Biochemist: How does a binder grip a surface where lysines and acidic residues crowd around a few nonpolar side chains? Burying a charge is costly unless it finds a partner.

Structural biologist: That is the problem at this site on a phage head closure protein from Mogibacterium. Every structure and outcome here is a computational prediction, not an assay result.

Biochemist: The target sequence is MYNEIIKLCKTTLAVDEYGNELETKPTKREVFAQIRSIRMSEFYAAATADMSPSCVAVLADYRDYEDEEVVFWNDEKYRVLRTYRKGKQLELTLSKKLKDVKK

The starting nanobody is QVQLQESGGGLVQAGGSLRLSCAASERKVRFDAMGWFRQGPGKEREFAAAISWDGGTTYYADSVKGRFTISRDNDKNTVYLQMNSLKPDDTAVYYCAADLFFDKSYYYDPDEYDYWGQGTQVTVSS

Numbering runs sequentially along each chain, with no antibody scheme. Where do they meet?

Structural biologist: The nanobody's CDR1 lies by target E21, T24 and K28. In CDR3, binder F101 rests against target C9, K10, T11, P26, K28, V70 and F72, while binder E112 pairs with target K77 and K97.

Biochemist: The first trial combines D32->T in CDR1 with D103->G, D109->I and D111->G in CDR3. Does predicted affinity rise or fall?

Structural biologist: It falls sharply, and the complex cannot be modelled reliably. Binder D32 originally forms a salt bridge with target K28, and D103 hydrogen-bonds to the target's K77 backbone. D109 sits near the like-charged target D100, and D111 grazes target K97. No single replacement can be blamed.

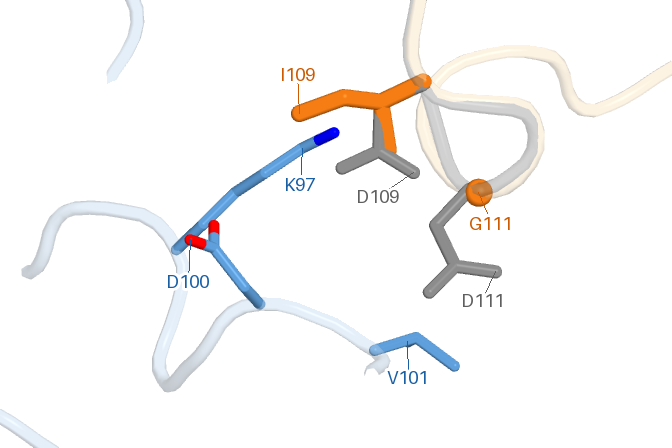
D111->G and D109->I laid onto the earlier pose near target K97, D100 and V101, with old side chains gray, new ones orange and target residues blue. Only one of the repeated predictions is pictured each time, with dashes for its possible hydrogen bonds; the text goes by what most predictions agree on, which may be fewer bonds.

Biochemist: Would you keep D32->N alone or drop it?

Structural biologist: Either way; predicted binding hardly shifts, so the starting design stays. The neutral amide gives up the bridge to target K28 and only brushes target P26. The nanobody repositions and its R30 pairs with target E23, which may compensate.

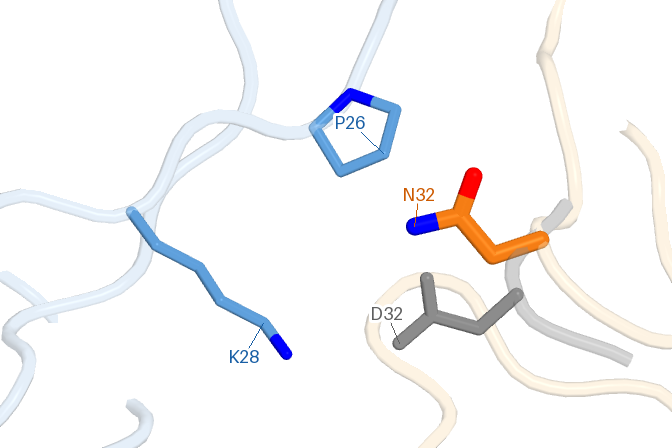
D32->N with target P26 and K28.

Biochemist: Does K28->T, in the nanobody's CDR1, hurt predicted binding?

Structural biologist: No, it is essentially unchanged, and the lysine stays. Lysine only skims target E23 and T24, and threonine skims E23, so there seems little to lose.

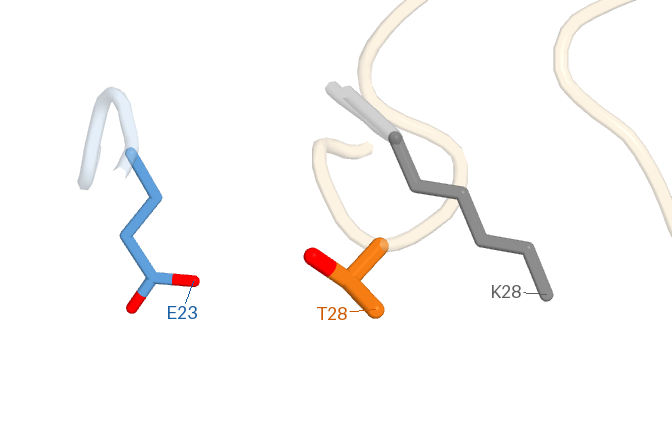
K28->T near target E23, with the old binder laid onto the new pose.

Biochemist: Does Y106->R in CDR3 gain or lose affinity?

Structural biologist: It gains predicted affinity and becomes the best design so far. Tyrosine leans on target K97; arginine instead lies against target L98 and hydrogen-bonds to the K96 backbone. Its long stem and donor-rich tip plausibly outweigh the nearby positive charge of K96. The pose also shifts, bringing binder R30, D103 and D111 to target E23, E76 and K99, respectively.

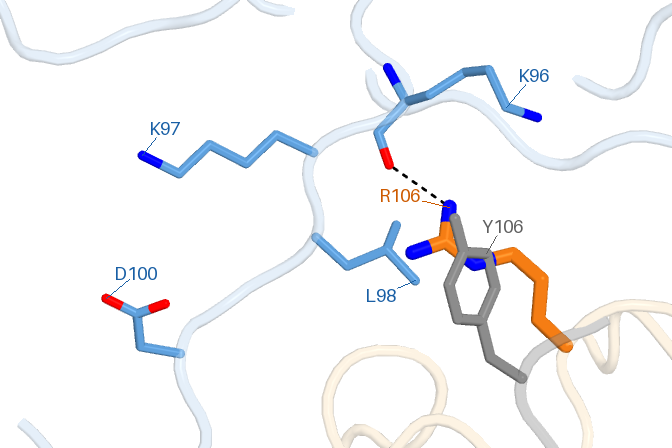
Y106->R with target K96, K97, L98 and D100.

Biochemist: With R106 in place, would you keep K28->R in the binder?

Structural biologist: Drop it; predicted binding suffers. Arginine preserves the lysine's backbone hydrogen bond with target T24 and adds a salt bridge to target E21, though binder D111 slips off target K99. The contacts don't clearly explain the loss.

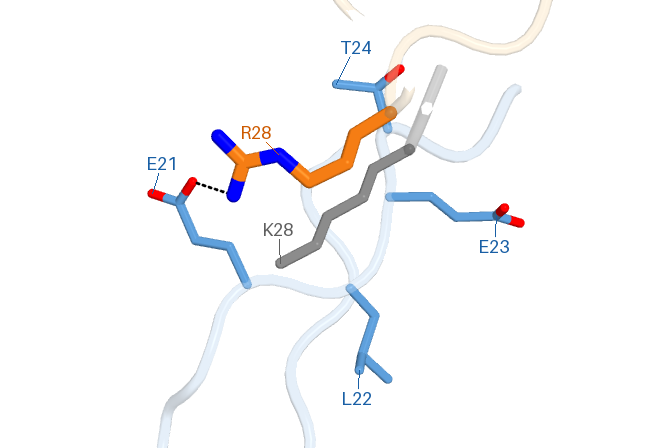
K28->R with target E21, L22, E23 and T24.

Biochemist: Does D114->Y, at the end of CDR3, hurt?

Structural biologist: Yes, predicted binding suffers badly, and no dependable pose emerges. The aspartate only grazes target K99, which hardly accounts for that. Perhaps it supports the loop's shape, or its charge suits the nearby lysines.

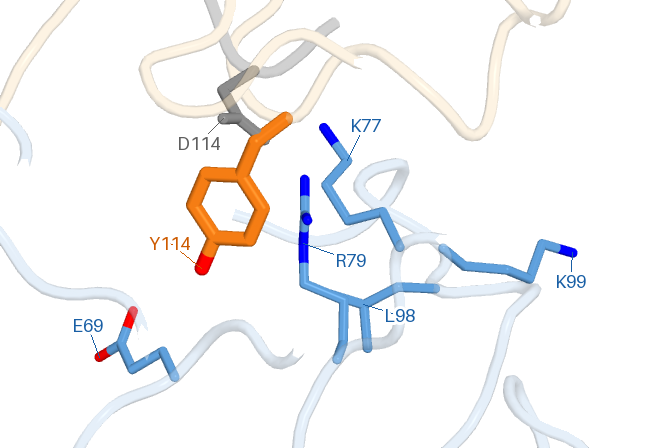
D114->Y with target E69, K77, R79, L98 and K99.

Biochemist: Does E112->R in CDR3 gain or lose against the best design so far?

Structural biologist: It loses predicted affinity. Glutamate forms a salt bridge with target K77, whereas arginine pairs with target D75. The pose moves, and binder F101 and D103 both lose hydrogen bonds to K77. The new charge pair apparently cannot replace that network.

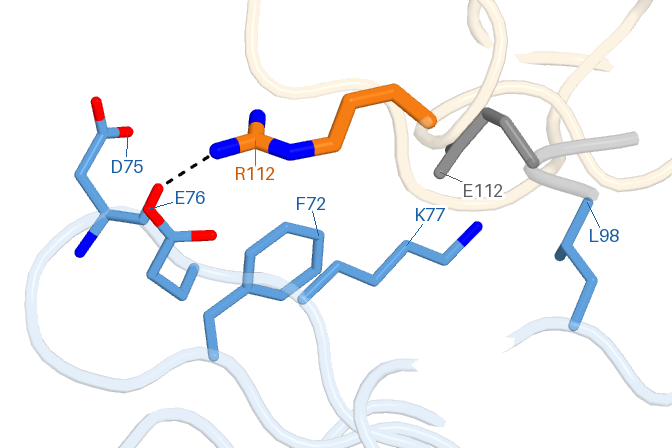
E112->R with target F72, D75, E76, K77 and L98.

Biochemist: Would you keep R30->G in CDR1 together with D99->L, R106->T and E112->D in CDR3?

Structural biologist: Drop them; modelled binding weakens. Glycine retains the backbone bond with target T24 but loses the bridge to target E23. Binder L99 and the shorter D112 both forfeit salt bridges to target K77, and T106 no longer reaches target K96 or L98. Any of these could contribute.

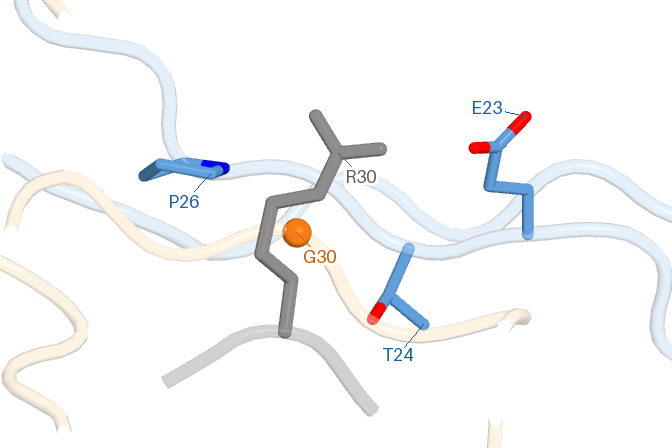
R30->G with target E23, T24 and P26.

Biochemist: Does D32->T by itself hurt the best design so far?

Structural biologist: Yes, it greatly weakens predicted binding. The bridge to target K28 goes, threonine finds no lasting partner, and binder D103 and R106 leave target E76 and L98. Asparagine loses that bridge harmlessly in the starting design, so charge may not be everything; threonine's branched shape or the different background could matter.

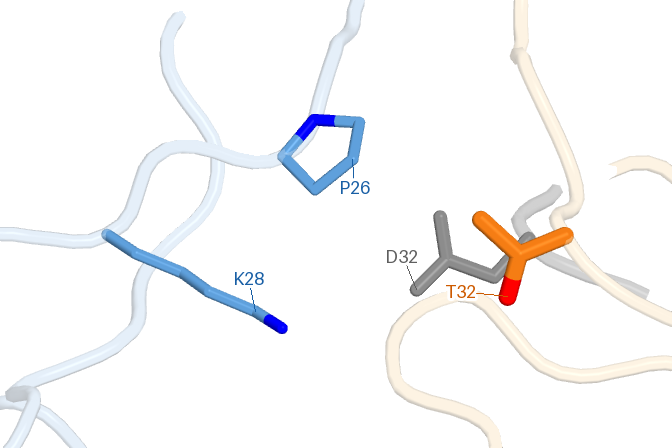
D32->T with target P26 and K28.

Biochemist: Does Y113->W in CDR3 raise or lower affinity?

Structural biologist: It raises predicted affinity, giving a new best design so far. Tyrosine has no persistent target contact, but with tryptophan this position's backbone hydrogen-bonds to target K99. Binder L100 also settles on target T11, and R30 on target K25. I infer that the larger ring acts indirectly, by positioning the loop.

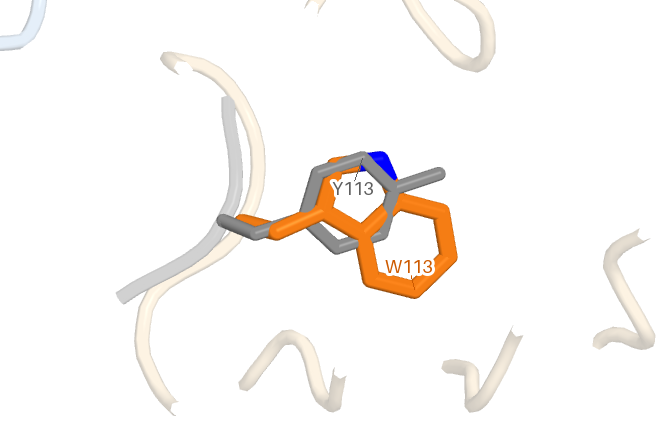
Y113->W, with no target residue close enough to be drawn.

Biochemist: Carrying R106 and W113, would you keep D111->T in CDR3?

Structural biologist: Drop it; predicted binding declines. Aspartate rests against target K99, while threonine only brushes target L98, K99 and V101. An acid probably suits that lysine better, even without a defined salt bridge.

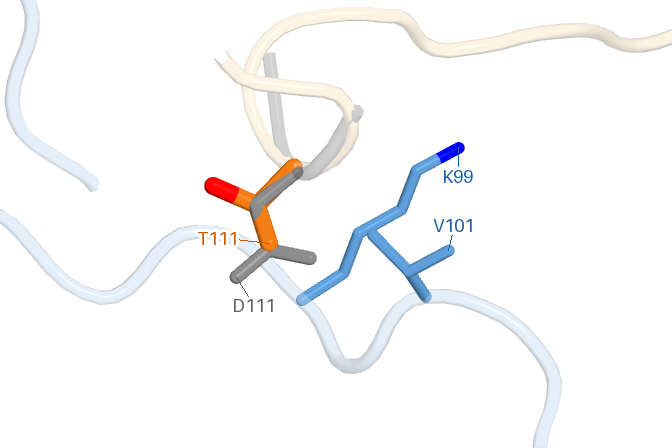
D111->T with target K99 and V101.

Biochemist: Does D103->F in CDR3 hurt?

Structural biologist: Yes, the predicted loss is large. Aspartate sits against target F72, E76 and K77 and hydrogen-bonds to the K77 backbone. Phenylalanine touches the same residues plus target D75, but cannot make that bond. Binder R106 also loses both target K96 and L98.

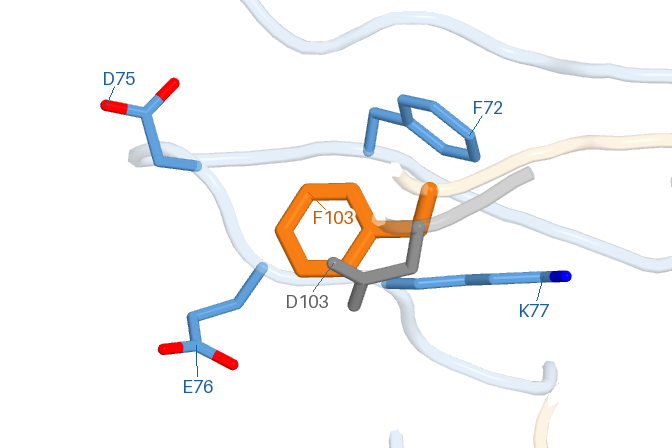
D103->F with target F72, D75, E76 and K77.

Biochemist: Does D103->L gain or lose affinity?

Structural biologist: Neither, in the prediction, so aspartate stays. Leucine touches the same target residues as phenylalanine and also lacks the hydrogen bond, which therefore seems dispensable. Here binder R106 loses its bond to target K96 but stays on L98, and binder S105 gains a bond to target D75. The bulkier, rigid ring may be what disrupts the loop.

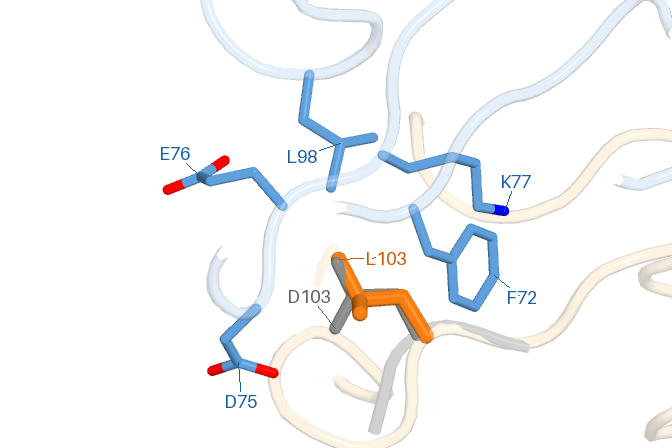
D103->L with target F72, D75, E76, K77 and L98.

Biochemist: Would you keep D32->F in CDR1 with F101->W, S105->N and D111->W in CDR3?

Structural biologist: Drop them; predicted binding is far worse, with no credible pose. The set removes the acids facing target K28 and K99, enlarges the ring against target V70 and F72, and alters a serine that skims target E76. Crowding is plausible, but the effects can't be separated.

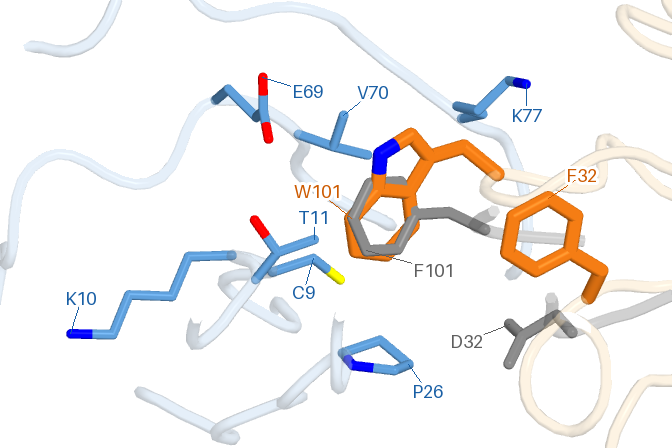
F101->W and D32->F with target C9, K10, T11, P26, E69, V70 and K77.

Biochemist: Does L100->V in CDR3 hurt?

Structural biologist: No, predicted binding is about the same, and leucine stays. The shorter valine only grazes target T11, where leucine makes firm contact. Binder F101 gains contact with target K28 and binder E112 with target L98, perhaps offsetting that and losses at binder R30 and D103.

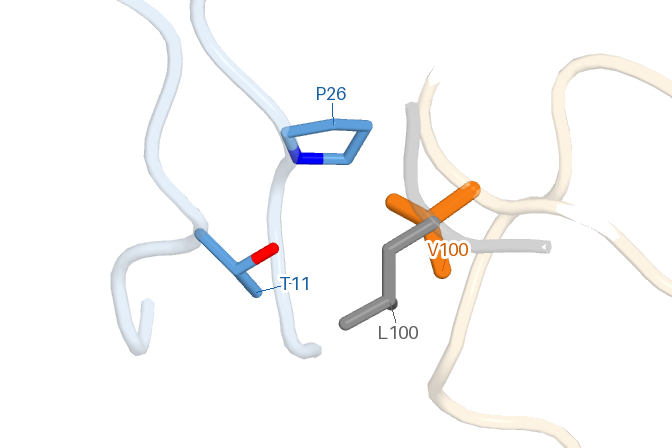
L100->V with target T11 and P26.

Biochemist: Does R30->E in CDR1 gain or lose affinity?

Structural biologist: Neither gain nor loss is predicted, so arginine stays. Glutamate abandons the salt bridge to target E23, the backbone bond with T24 and the contact with K25, and merely brushes P26. Those interactions apparently add little net stability, perhaps because water competes for them.

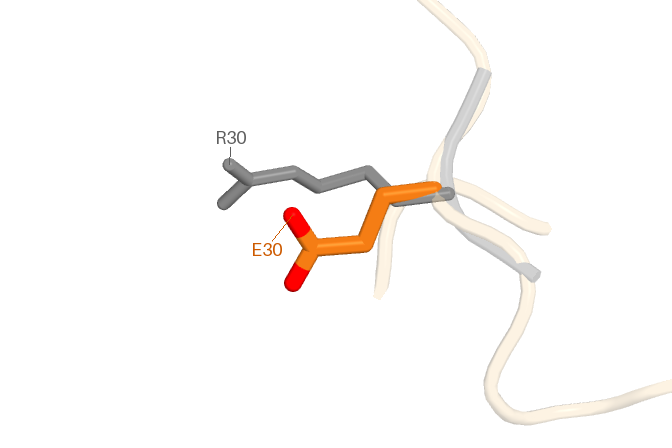
R30->E with the old binder laid onto the new pose and no target residue close enough to be drawn.

Biochemist: Would you keep the binder's K28->R, V29->I and D32->E in CDR1, with F101->Y in CDR3?

Structural biologist: Keep them; predicted binding improves. Binder Y101 preserves the ring's contacts and adds a hydrogen bond to the target's T11 backbone. The longer E32 keeps the bridge to target K28 and reaches P26. Binder R28 retains backbone bonds to target E21 and T24 and now lies against E23, while I29, like valine, only skims T24. The hydroxyl and the longer acid are plausible contributors, but neither is isolated, and K28->R alone is unfavorable in an earlier background.

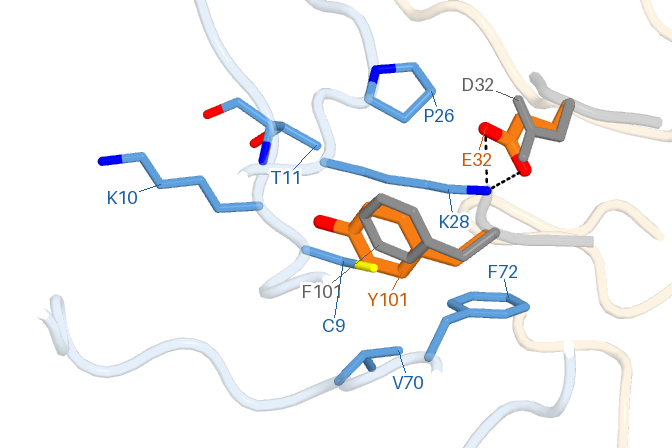
F101->Y and D32->E with target C9, K10, T11, P26, K28, V70 and F72.

Biochemist: Which design is best overall?

Structural biologist: That one, carrying K28->R, V29->I, D32->E, F101->Y, Y106->R and Y113->W. Its interface is modelled confidently, and it is predicted to bind far better than the start.

Its sequence is QVQLQESGGGLVQAGGSLRLSCAASERRIRFEAMGWFRQGPGKEREFAAAISWDGGTTYYADSVKGRFTISRDNDKNTVYLQMNSLKPDDTAVYYCAADLYFDKSRYYDPDEWDYWGQGTQVTVSS

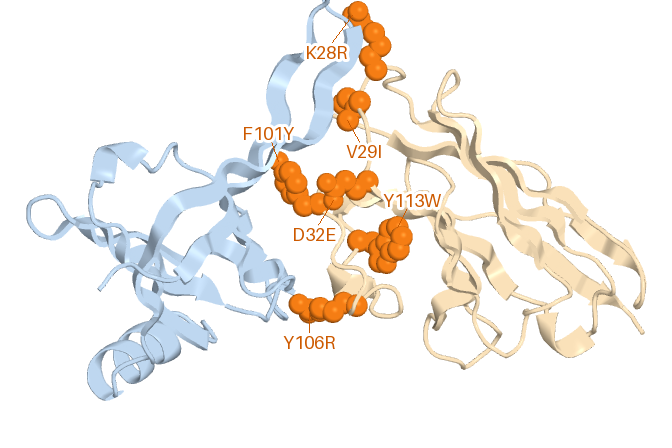
The final complex, with the target pale blue, the binder pale orange and side chains that differ from the start as orange spheres.

Biochemist: So what does this target want from a binder?

Structural biologist: The predictions favor an aromatic ring at binder 101, against target C9, K10, P26, V70 and F72, with tyrosine also reaching the T11 backbone. Around it they favor acids facing lysines: binder 32 at target K28, binder 99 and 112 at target K77, and binder 111 at target K99, though position 99 is never varied alone. They also favor arginine at binder 106 and tryptophan at 113, where the new hydrogen bonds involve main-chain atoms.

Binder 30 tolerates charge reversal, 100 a smaller aliphatic residue, and 103 leucine. The predictions disfavor threonine at binder 32 or 111, phenylalanine at 103, arginine at 112, tyrosine at 114, and stripping several acids at once.